# Tuning a minibinder against a PaaI family thioesterase

The starting design is a 79-residue minibinder modeled against a PaaI family thioesterase from Xenophilus. All structures and binding effects here come from computation, and none has been measured.

Target sequence: MSEPAGAATRRPDPALRARVARIFEGAPFVADIGLQLVDAGQGWCETALPLAARHLQHGGVAHAGVISTLADHTAGAAAQTLCAPGQTVVTAEFKLNLLRPGQGRLLCVAEVLKAGRNFHVVEAEVFGQRGSEQVRVAKFNGTMAIVAGDF

Starting binder sequence: SDYELVEFKIEEKGKKTFLYAYYYEKTDSPKYEIVILLLFIFDENGNASFISLPLRFPKDAKVDMDEVAEEFIEILANH

Structure prediction before any mutation:
Amino acid sequence: MSEPAGAATRRPDPALRARVARIFEGAPFVADIGLQLVDAGQGWCETALPLAARHLQHGGVAHAGVISTLADHTAGAAAQTLCAPGQTVVTAEFKLNLLRPGQGRLLCVAEVLKAGRNFHVVEAEVFGQRGSEQVRVAKFNGTMAIVAGDF
Amino acid sequence: SDYELVEFKIEEKGKKTFLYAYYYEKTDSPKYEIVILLLFIFDENGNASFISLPLRFPKDAKVDMDEVAEEFIEILANH
């Protein structure tokens, strides 16, 4: 089920996964859409979104806003794994390329490409399952700003 | 009452021109300041983009907003 782009440095980290899980629990909008944490480690995060009727446009494929939310939140979570206590992130900017229709169960893998003092550069990919194949649905590239947080 | 500070910096990386300003928003927080970073981006073809980025810092951090803006510009110039 989890098929991240297989870099040797993407090792699951239970402590970071637990921190990311708390971030998901504190985000009611994320819970409302049904975004699921799959795993996380230093500088990366994987999530899933089983599509339901509420996510779909009339043609039976995921609305672009749903795909955007999935990618942005997963990218933010990846950046969060690198934050110190008392820090969080907000999205400063991103570009989303919609490549193919989103159907079925979506998977998203995000990775910090460059860690910085005030910003992390992050990419993410969204995949959909089609039969036995993964189909690349979207590509996200963005910048996460590091800000103070209460958690 | 609020004074908007506008500083212009021109960097030719990826052939883009960047202008930025920032100001502090009033907040009830005893711990944090909110700083709004405004960034205008002009490419070599005359296309313009605008980013408004709310940032939050501890009140005593004394963040150098010029350094923050420079870091963001460096990222954007390389993309």
């Amino acid at each position: 089920m989890s098929e991240p782009a297989g870099a040797a440095t993407r090792r699951p980290d239970p402590a970071l996964r637990a921190r990311v899980a708390r971030i998901f629990e504190g985000a009611p909008f994320v819970a409302d859409i049904g975004l699921q944490l799959v795993d996380a480690g230093q500088g990366w995060c994987e999530t899933a979104l089983p599509l339901a009727a509420r996510h779909l446009q009339h043609g039976g494929v995921a609305h672009a806003g749903v795909i955007s939310t999935l990618a942005d939140h997963t990218a933010g979570a990846a950046a969060q794994t690198l934050c110190a206590p008392g820090q969080t992130v907000v999205t400063a900017e991103f570009k989303l390329n919609l490549l193919r229709p989103g159907q079925g169960r979506l998977l998203c893998v995000a990775e910090v490409l460059k860690a910085g003092r005030n910003f992390h550069v992050v990419e993410a990919e969204v995949f959909g399952q089609r039969g036995s194949e993964q189909v690349r649905v979207a590509k996200f590239n963005g910048t996460m700003a590091i800000v103070a947080g209460d958690f | 009452s609020d004074y908007e500070l506008v500083e212009f910096k021109i960097e030719e990386k990826g052939k883009k021109t960047f202008l930025y300003a920032y100001y502090y928003e009033k907040t009830d927080s005893p711990k944090y300041e909110i700083v709004i970073l405004l960034l205008f981006i002009f490419d070599e073809n005359g296309n313009a983009s605008f980013i408004s980025l709310p940032l939050r810092f501890p009140k005593d951090a004394k963040v150098d907003m010029d350094e923050v803006a420079e870091e963001f510009i460096e990222i954007l110039a390389n993309h």

The binder sits on a patch of target strands and loops, mainly through its fourth strand and its helix. Along that strand, Ile51, Leu53, Leu55 and Pro58 make side-chain contacts, while Arg56 hydrogen bonds to the backbone of target Ala148, which also meets Tyr32 from the binder's third strand. The helix presents Glu67, Val68, Glu71, Phe72, Ile75 and Leu76 to a surface running from the target's Arg117 loop across Phe119 to Glu93.

Each mutant carries one binder substitution and is compared with the reference, the best design up to that point. At first, this is the starting design.

## The third and fourth strands

The Leu53→Phe mutant is built from the reference and is predicted to be a far weaker binder. Leucine here rests against target Ala92, Phe119 and Ala145, a nonpolar surface well suited to an aliphatic side chain. With phenylalanine, the complex has no reliable arrangement, so new contacts cannot be read. The rigid ring may be too bulky for the space.

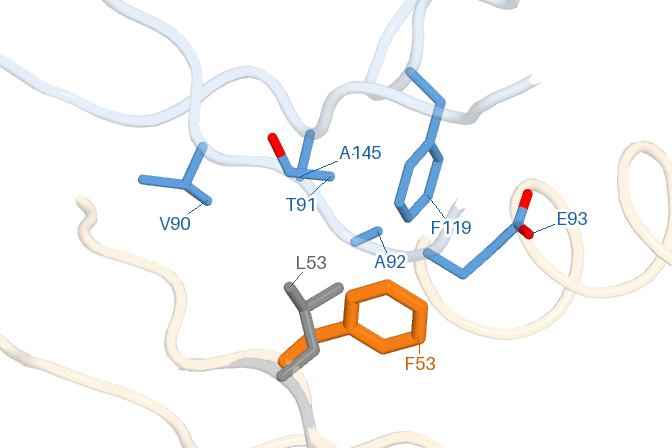
Leu53→Phe overlaid on the reference pose near target Ala92, Phe119 and Ala145, with the old side chain gray, the new one orange and target residues blue. Throughout, dashed lines are the polar contacts of just the one model drawn; the text counts only contacts that most of the models share.

Following Leu53→Ile, the target is expected to be bound far worse than by the reference. Again the binder's placement is uncertain. Isoleucine matches leucine in size and is similarly hydrophobic, but branches closer to the backbone. Taken with the phenylalanine result, this suggests that the site selects for shape as well as nonpolar character.

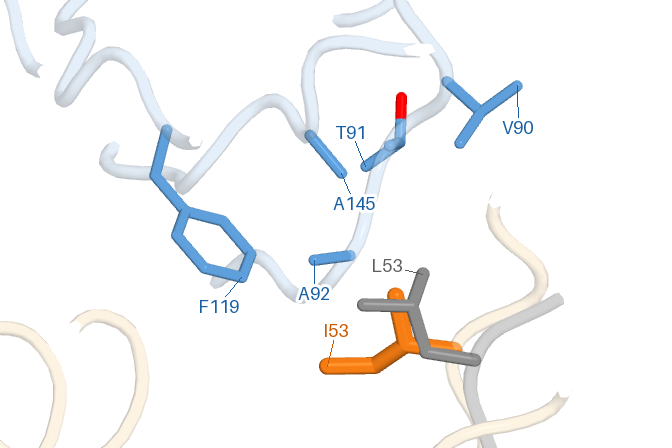
Leu53→Ile overlaid on the reference pose near target Ala92, Phe119 and Ala145.

Once Ile34→Val is introduced, predicted binding is neither appreciably tighter nor weaker. This third-strand position has no persistent contact with the target as either residue, so removing a methyl group plausibly costs little. The reference keeps isoleucine.

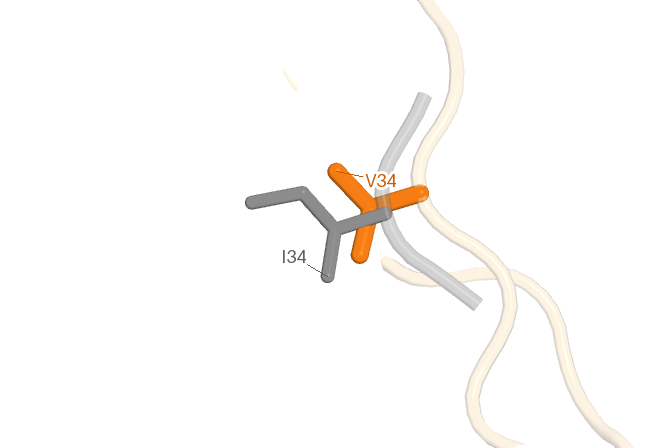
Ile34→Val, with no target residue near enough to be drawn.

With Pro58→Leu, computed affinity for the target increases. Proline, in the fourth strand, lies against target Ala148, whereas leucine only grazes it, and binder Leu53 also loses its contact with target Ala145. The contacts therefore do not explain the gain. Releasing proline's backbone constraint might let the strand settle more favorably. This mutant becomes the reference.

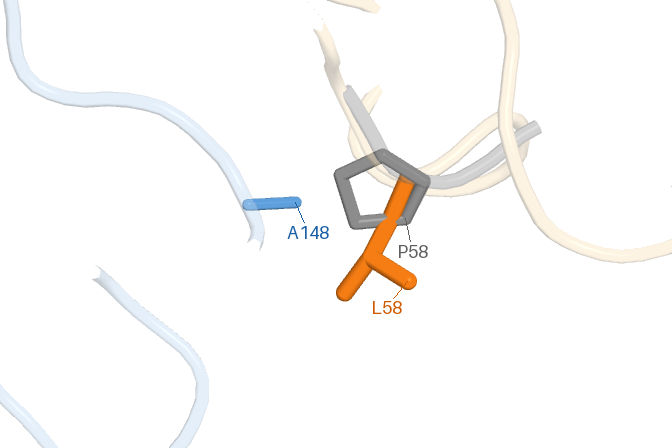
Pro58→Leu beside target Ala148.

## Around the target's Arg117 loop and Val147

In the computational screen, Glu71→Gln is predicted to weaken binding severely. From the binder's helix, glutamate hydrogen bonds to the backbone of target Arg117, Asn118 and Phe119, makes a further hydrogen bond to Asn118, and nestles against these residues. The mutant yields no dependable complex. Glutamine keeps the shape but loses the charge and trades an accepting oxygen for a donating NH₂, probably a poor match for a loop offering backbone NH groups.

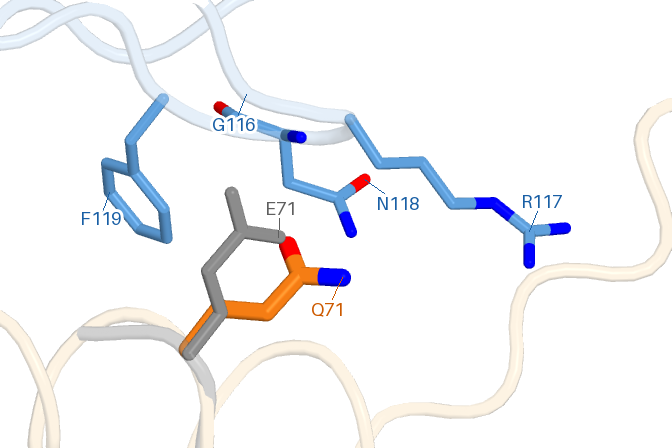
Glu71→Gln overlaid on the reference pose at target Gly116, Arg117, Asn118 and Phe119.

Modeled next is Leu55→Arg, which appears to impair binding greatly. Leucine, in the fourth strand, makes a hydrophobic contact with target Val147, and with arginine the binder has no well-defined position. A long, charged side chain is probably hard to accommodate on this nonpolar spot, where it would shed water with little compensation.

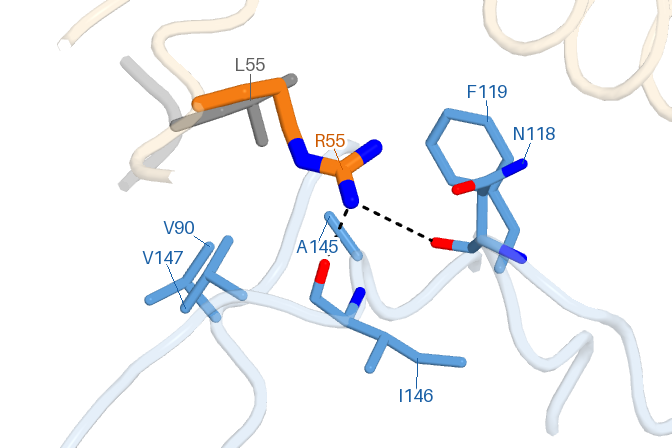
Leu55→Arg near target Val90, Phe119, Ala145 and Val147.

The Glu71→Trp mutant is, by prediction, much the weaker binder beside the reference. No trustworthy binding geometry emerges. Tryptophan offers a large surface for packing, but it cannot accept hydrogen bonds as glutamate does, and its rings may crowd the target loop.

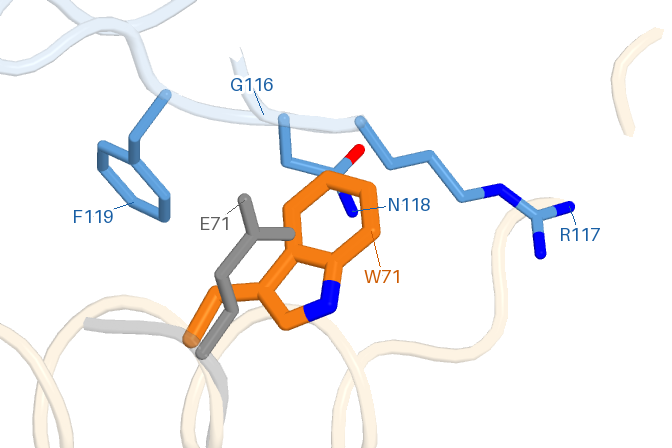
Glu71→Trp overlaid on the reference pose beside target Arg117, Asn118 and Phe119.

After Glu71→Ser, the target is again expected to be held far less well, and the docking is unresolved. Serine can hydrogen bond, but its short, neutral side chain probably cannot reach the backbone groups that glutamate engages. Polarity alone does not seem to suffice.

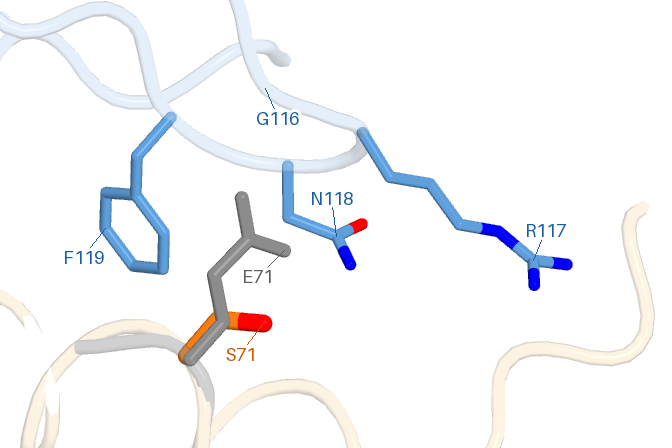
Ser in place of Glu71, overlaid on the reference pose near target residues Gly116 to Phe119.

## The middle of the helix

Once Phe72→Tyr is introduced, the binder becomes weaker in the model. Both rings contact target Ala92, Glu93, Phe119 and Thr143, and binder Glu67 even gains some packing against target Arg117. The contacts offer no clear cause, though the added hydroxyl finds no hydrogen-bond partner on the target and may bring unwelcome bulk and polarity. Phenylalanine stays in the reference.

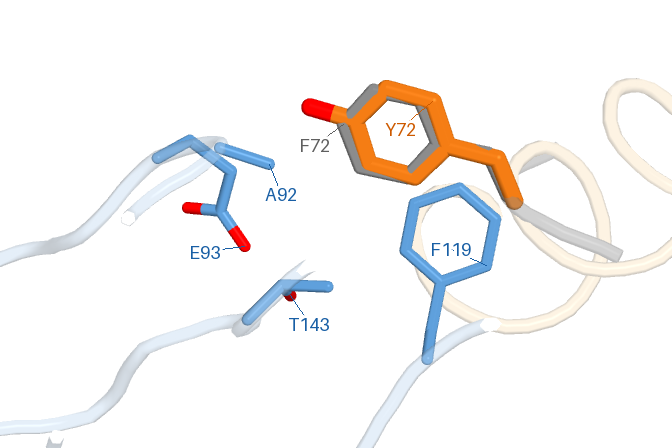
Phe72→Tyr among target Ala92, Glu93, Phe119 and Thr143.

With Glu71→Met, predicted affinity falls steeply, and the binder cannot be placed with confidence. Methionine is flexible and long enough to cover similar ground, but its sulfur is a poor hydrogen-bond acceptor. Filling glutamate's space beside the target loop apparently does not replace its polar interactions.

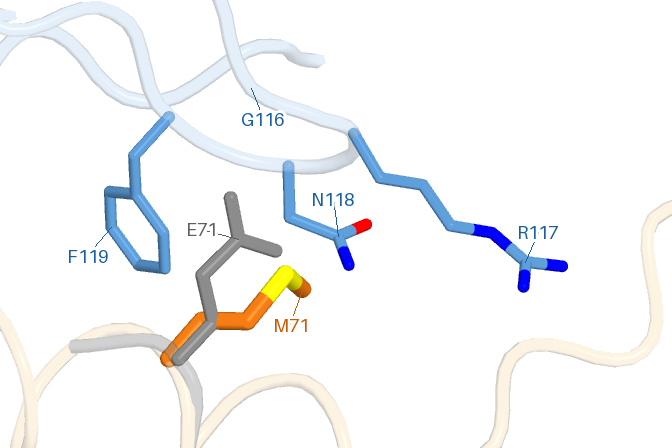
Glu71→Met overlaid on the reference pose next to target Arg117, Asn118 and Phe119.

The screen also predicts that Glu71→Ala greatly weakens binding, leaving the complex ill-defined. Alanine suits a helix and is too small to clash, which makes this an informative comparison. The loss most likely comes from removing glutamate's own interactions with the target loop.

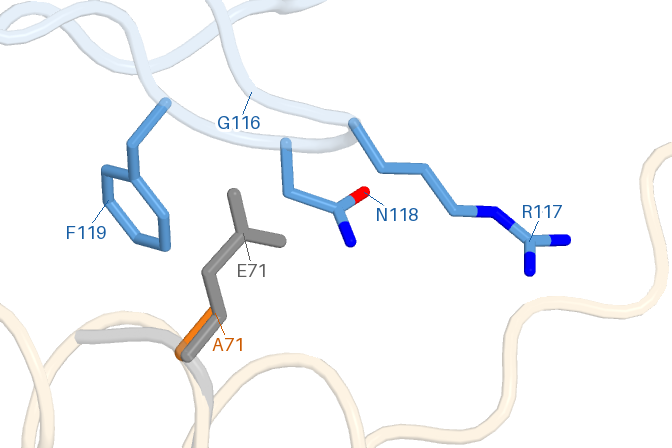
Glu71→Ala overlaid on the reference pose near target residues Gly116 to Phe119.

## The edges of the interface

Here the modeled substitution is Phe57→Tyr, and it appears to enhance binding greatly. This fourth-strand residue only brushes target Ile146 and Ala148, both before and after, so no new contact accounts for the gain. A hydroxyl might suit a partly exposed ring or steady the binder's own fold, but that is conjecture. The mutant becomes the reference, carrying Tyr57 alongside Leu58.

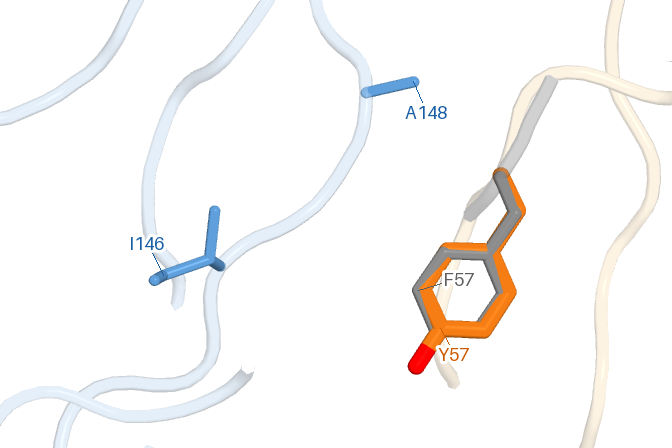
Phe57→Tyr near target Ile146 and Ala148.

Built from this reference, the Val68→Ile mutant is predicted to be the weaker binder. Valine and isoleucine both lean from the helix onto target Asn118 and Phe119. The extra methyl group reaches no new partner and may strain an already snug fit, although the unchanged contacts cannot confirm this. Valine is retained.

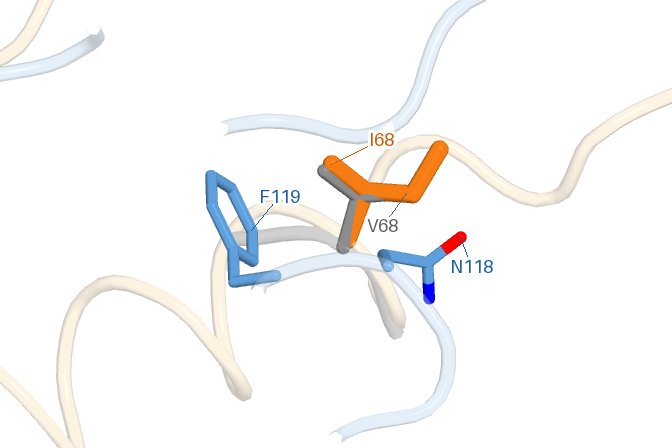
Val68→Ile beside target Asn118 and Phe119.

## Val147 and the Arg117 loop again

Following Leu55→Tyr, the target is expected to be bound much more poorly than by the reference. Leucine's contact with target Val147 gives way to a complex with no settled geometry. Tyrosine and arginine are both longer than leucine and both end in polar groups, so this site seems to prefer a compact hydrophobic residue. These mutants do not separate the effect of size from that of polarity.

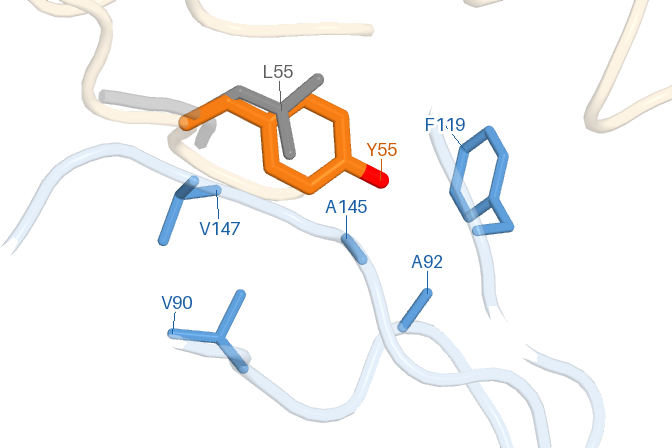
Leu55→Tyr near target Val90, Ala92, Phe119, Ala145 and Val147.

Once Glu71→Lys is introduced, the modeled binder becomes far weaker, with no credible placement on the target. Lysine reverses the charge beside target Arg117 and puts a hydrogen-bond donor where an acceptor was. Since the neutral replacements also fare very badly, the shared cause is probably the missing carboxylate, with or without added repulsion.

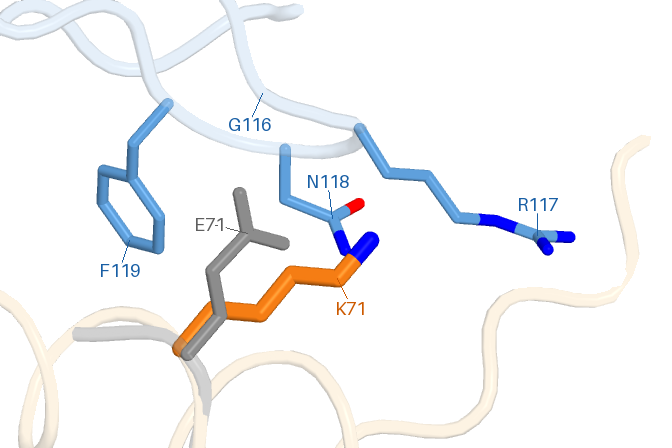
Glu71→Lys overlaid on the reference pose at target Gly116, Arg117, Asn118 and Phe119.

## The third strand and the helix

With Phe40→Tyr, computed affinity decreases, and the reference stands. Neither residue keeps up a contact with the target from this third-strand position, so the interface does not explain the loss. The hydroxyl may disturb the binder's internal packing. The same chemical change has the opposite predicted effect at position 57, a reminder that surroundings matter.

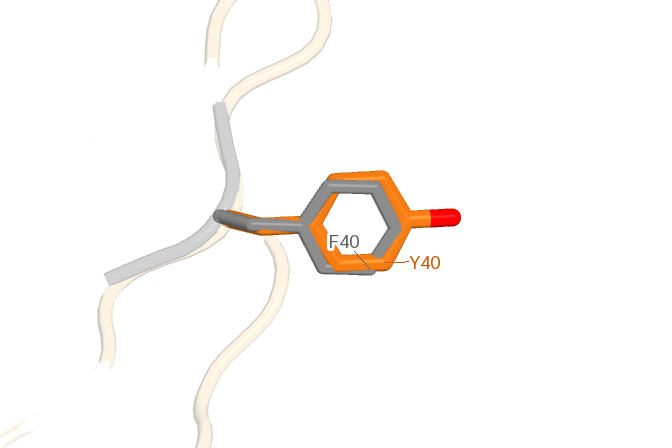
Phe40→Tyr, with no target residue close enough to be shown.

In the screen, Phe72→Leu is predicted to strengthen binding. Phenylalanine spans target Ala92, Glu93, Phe119 and Thr143, while leucine keeps only the contact with Phe119. Together with the poorer result for tyrosine, this suggests that a smaller nonpolar side chain lets the helix seat more comfortably. Touching more of the target need not mean fitting it better. Leu72 joins Tyr57 and Leu58 in the new reference.

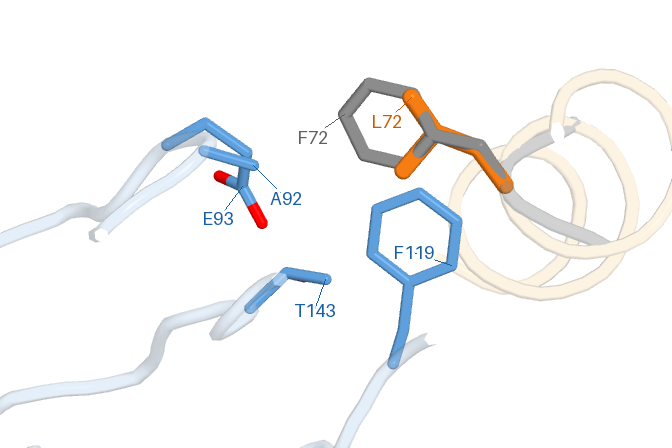
Phe72→Leu among target Ala92, Glu93, Phe119 and Thr143.

Modeling Glu33→Lys appears to leave binding essentially unaffected. Neither side chain engages the target consistently from this third-strand position, which may be why reversing the charge matters so little. The substitution is not carried forward.

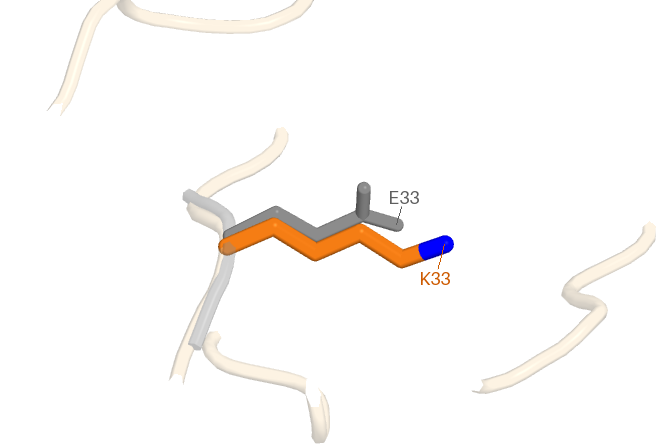
Glu33→Lys, with no target residue within drawing range.

## The resulting interface

The best design overall combines Phe57→Tyr, Pro58→Leu and Phe72→Leu. It is predicted to bind far better than the starting design, and its interface is modeled with confidence. It also shows a hydrogen bond from binder His79 to target Glu93, which cannot be credited to any one substitution.

Final binder sequence: SDYELVEFKIEEKGKKTFLYAYYYEKTDSPKYEIVILLLFIFDENGNASFISLPLRYLKDAKVDMDEVAEELIEILANH

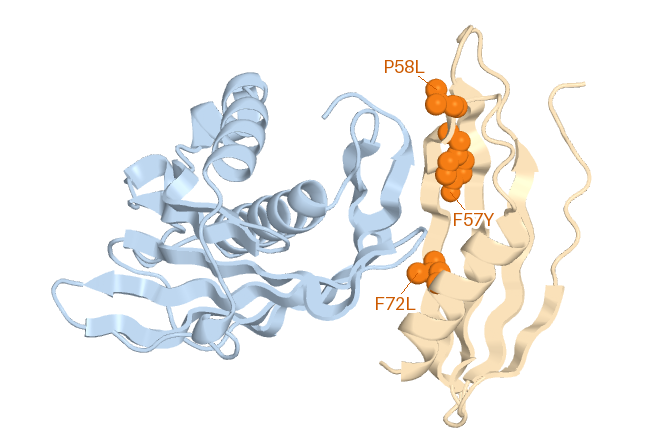
The whole final complex, with the target pale blue, the binder pale orange and the side chains that differ from the start as orange spheres.

## What this target wants from a binder

The predictions favor glutamate at binder position 71, where its carboxylate can engage the backbone of target Arg117, Asn118 and Phe119. They also favor leucine at 53, against target Ala92 and Phe119, and at 55, against target Val147. Every replacement tried at these positions sharply lowers predicted binding, even the conservative Glu71→Gln and Leu53→Ile.

Around target Phe119, the models prefer modest aliphatic side chains, with valine at binder position 68 and leucine at 72. Near target Ala148, they prefer tyrosine at binder position 57 and leucine at 58, for reasons the contacts leave open.

Other interactions persist without being tested. Binder Arg56 hydrogen bonds to the backbone of target Ala148, binder Glu67 forms a salt bridge with target Arg117, and the binder's Tyr32, Ile51, Ile75 and Leu76 supply surrounding packing.

On this computed evidence, avoid losing the carboxylate at 71, reshaping the side chain at 53, placing long polar residues at 55, or adding bulk at 68 and 72. Away from the target, positions 33 and 34 tolerate the substitutions tried, but position 40 is best left as phenylalanine.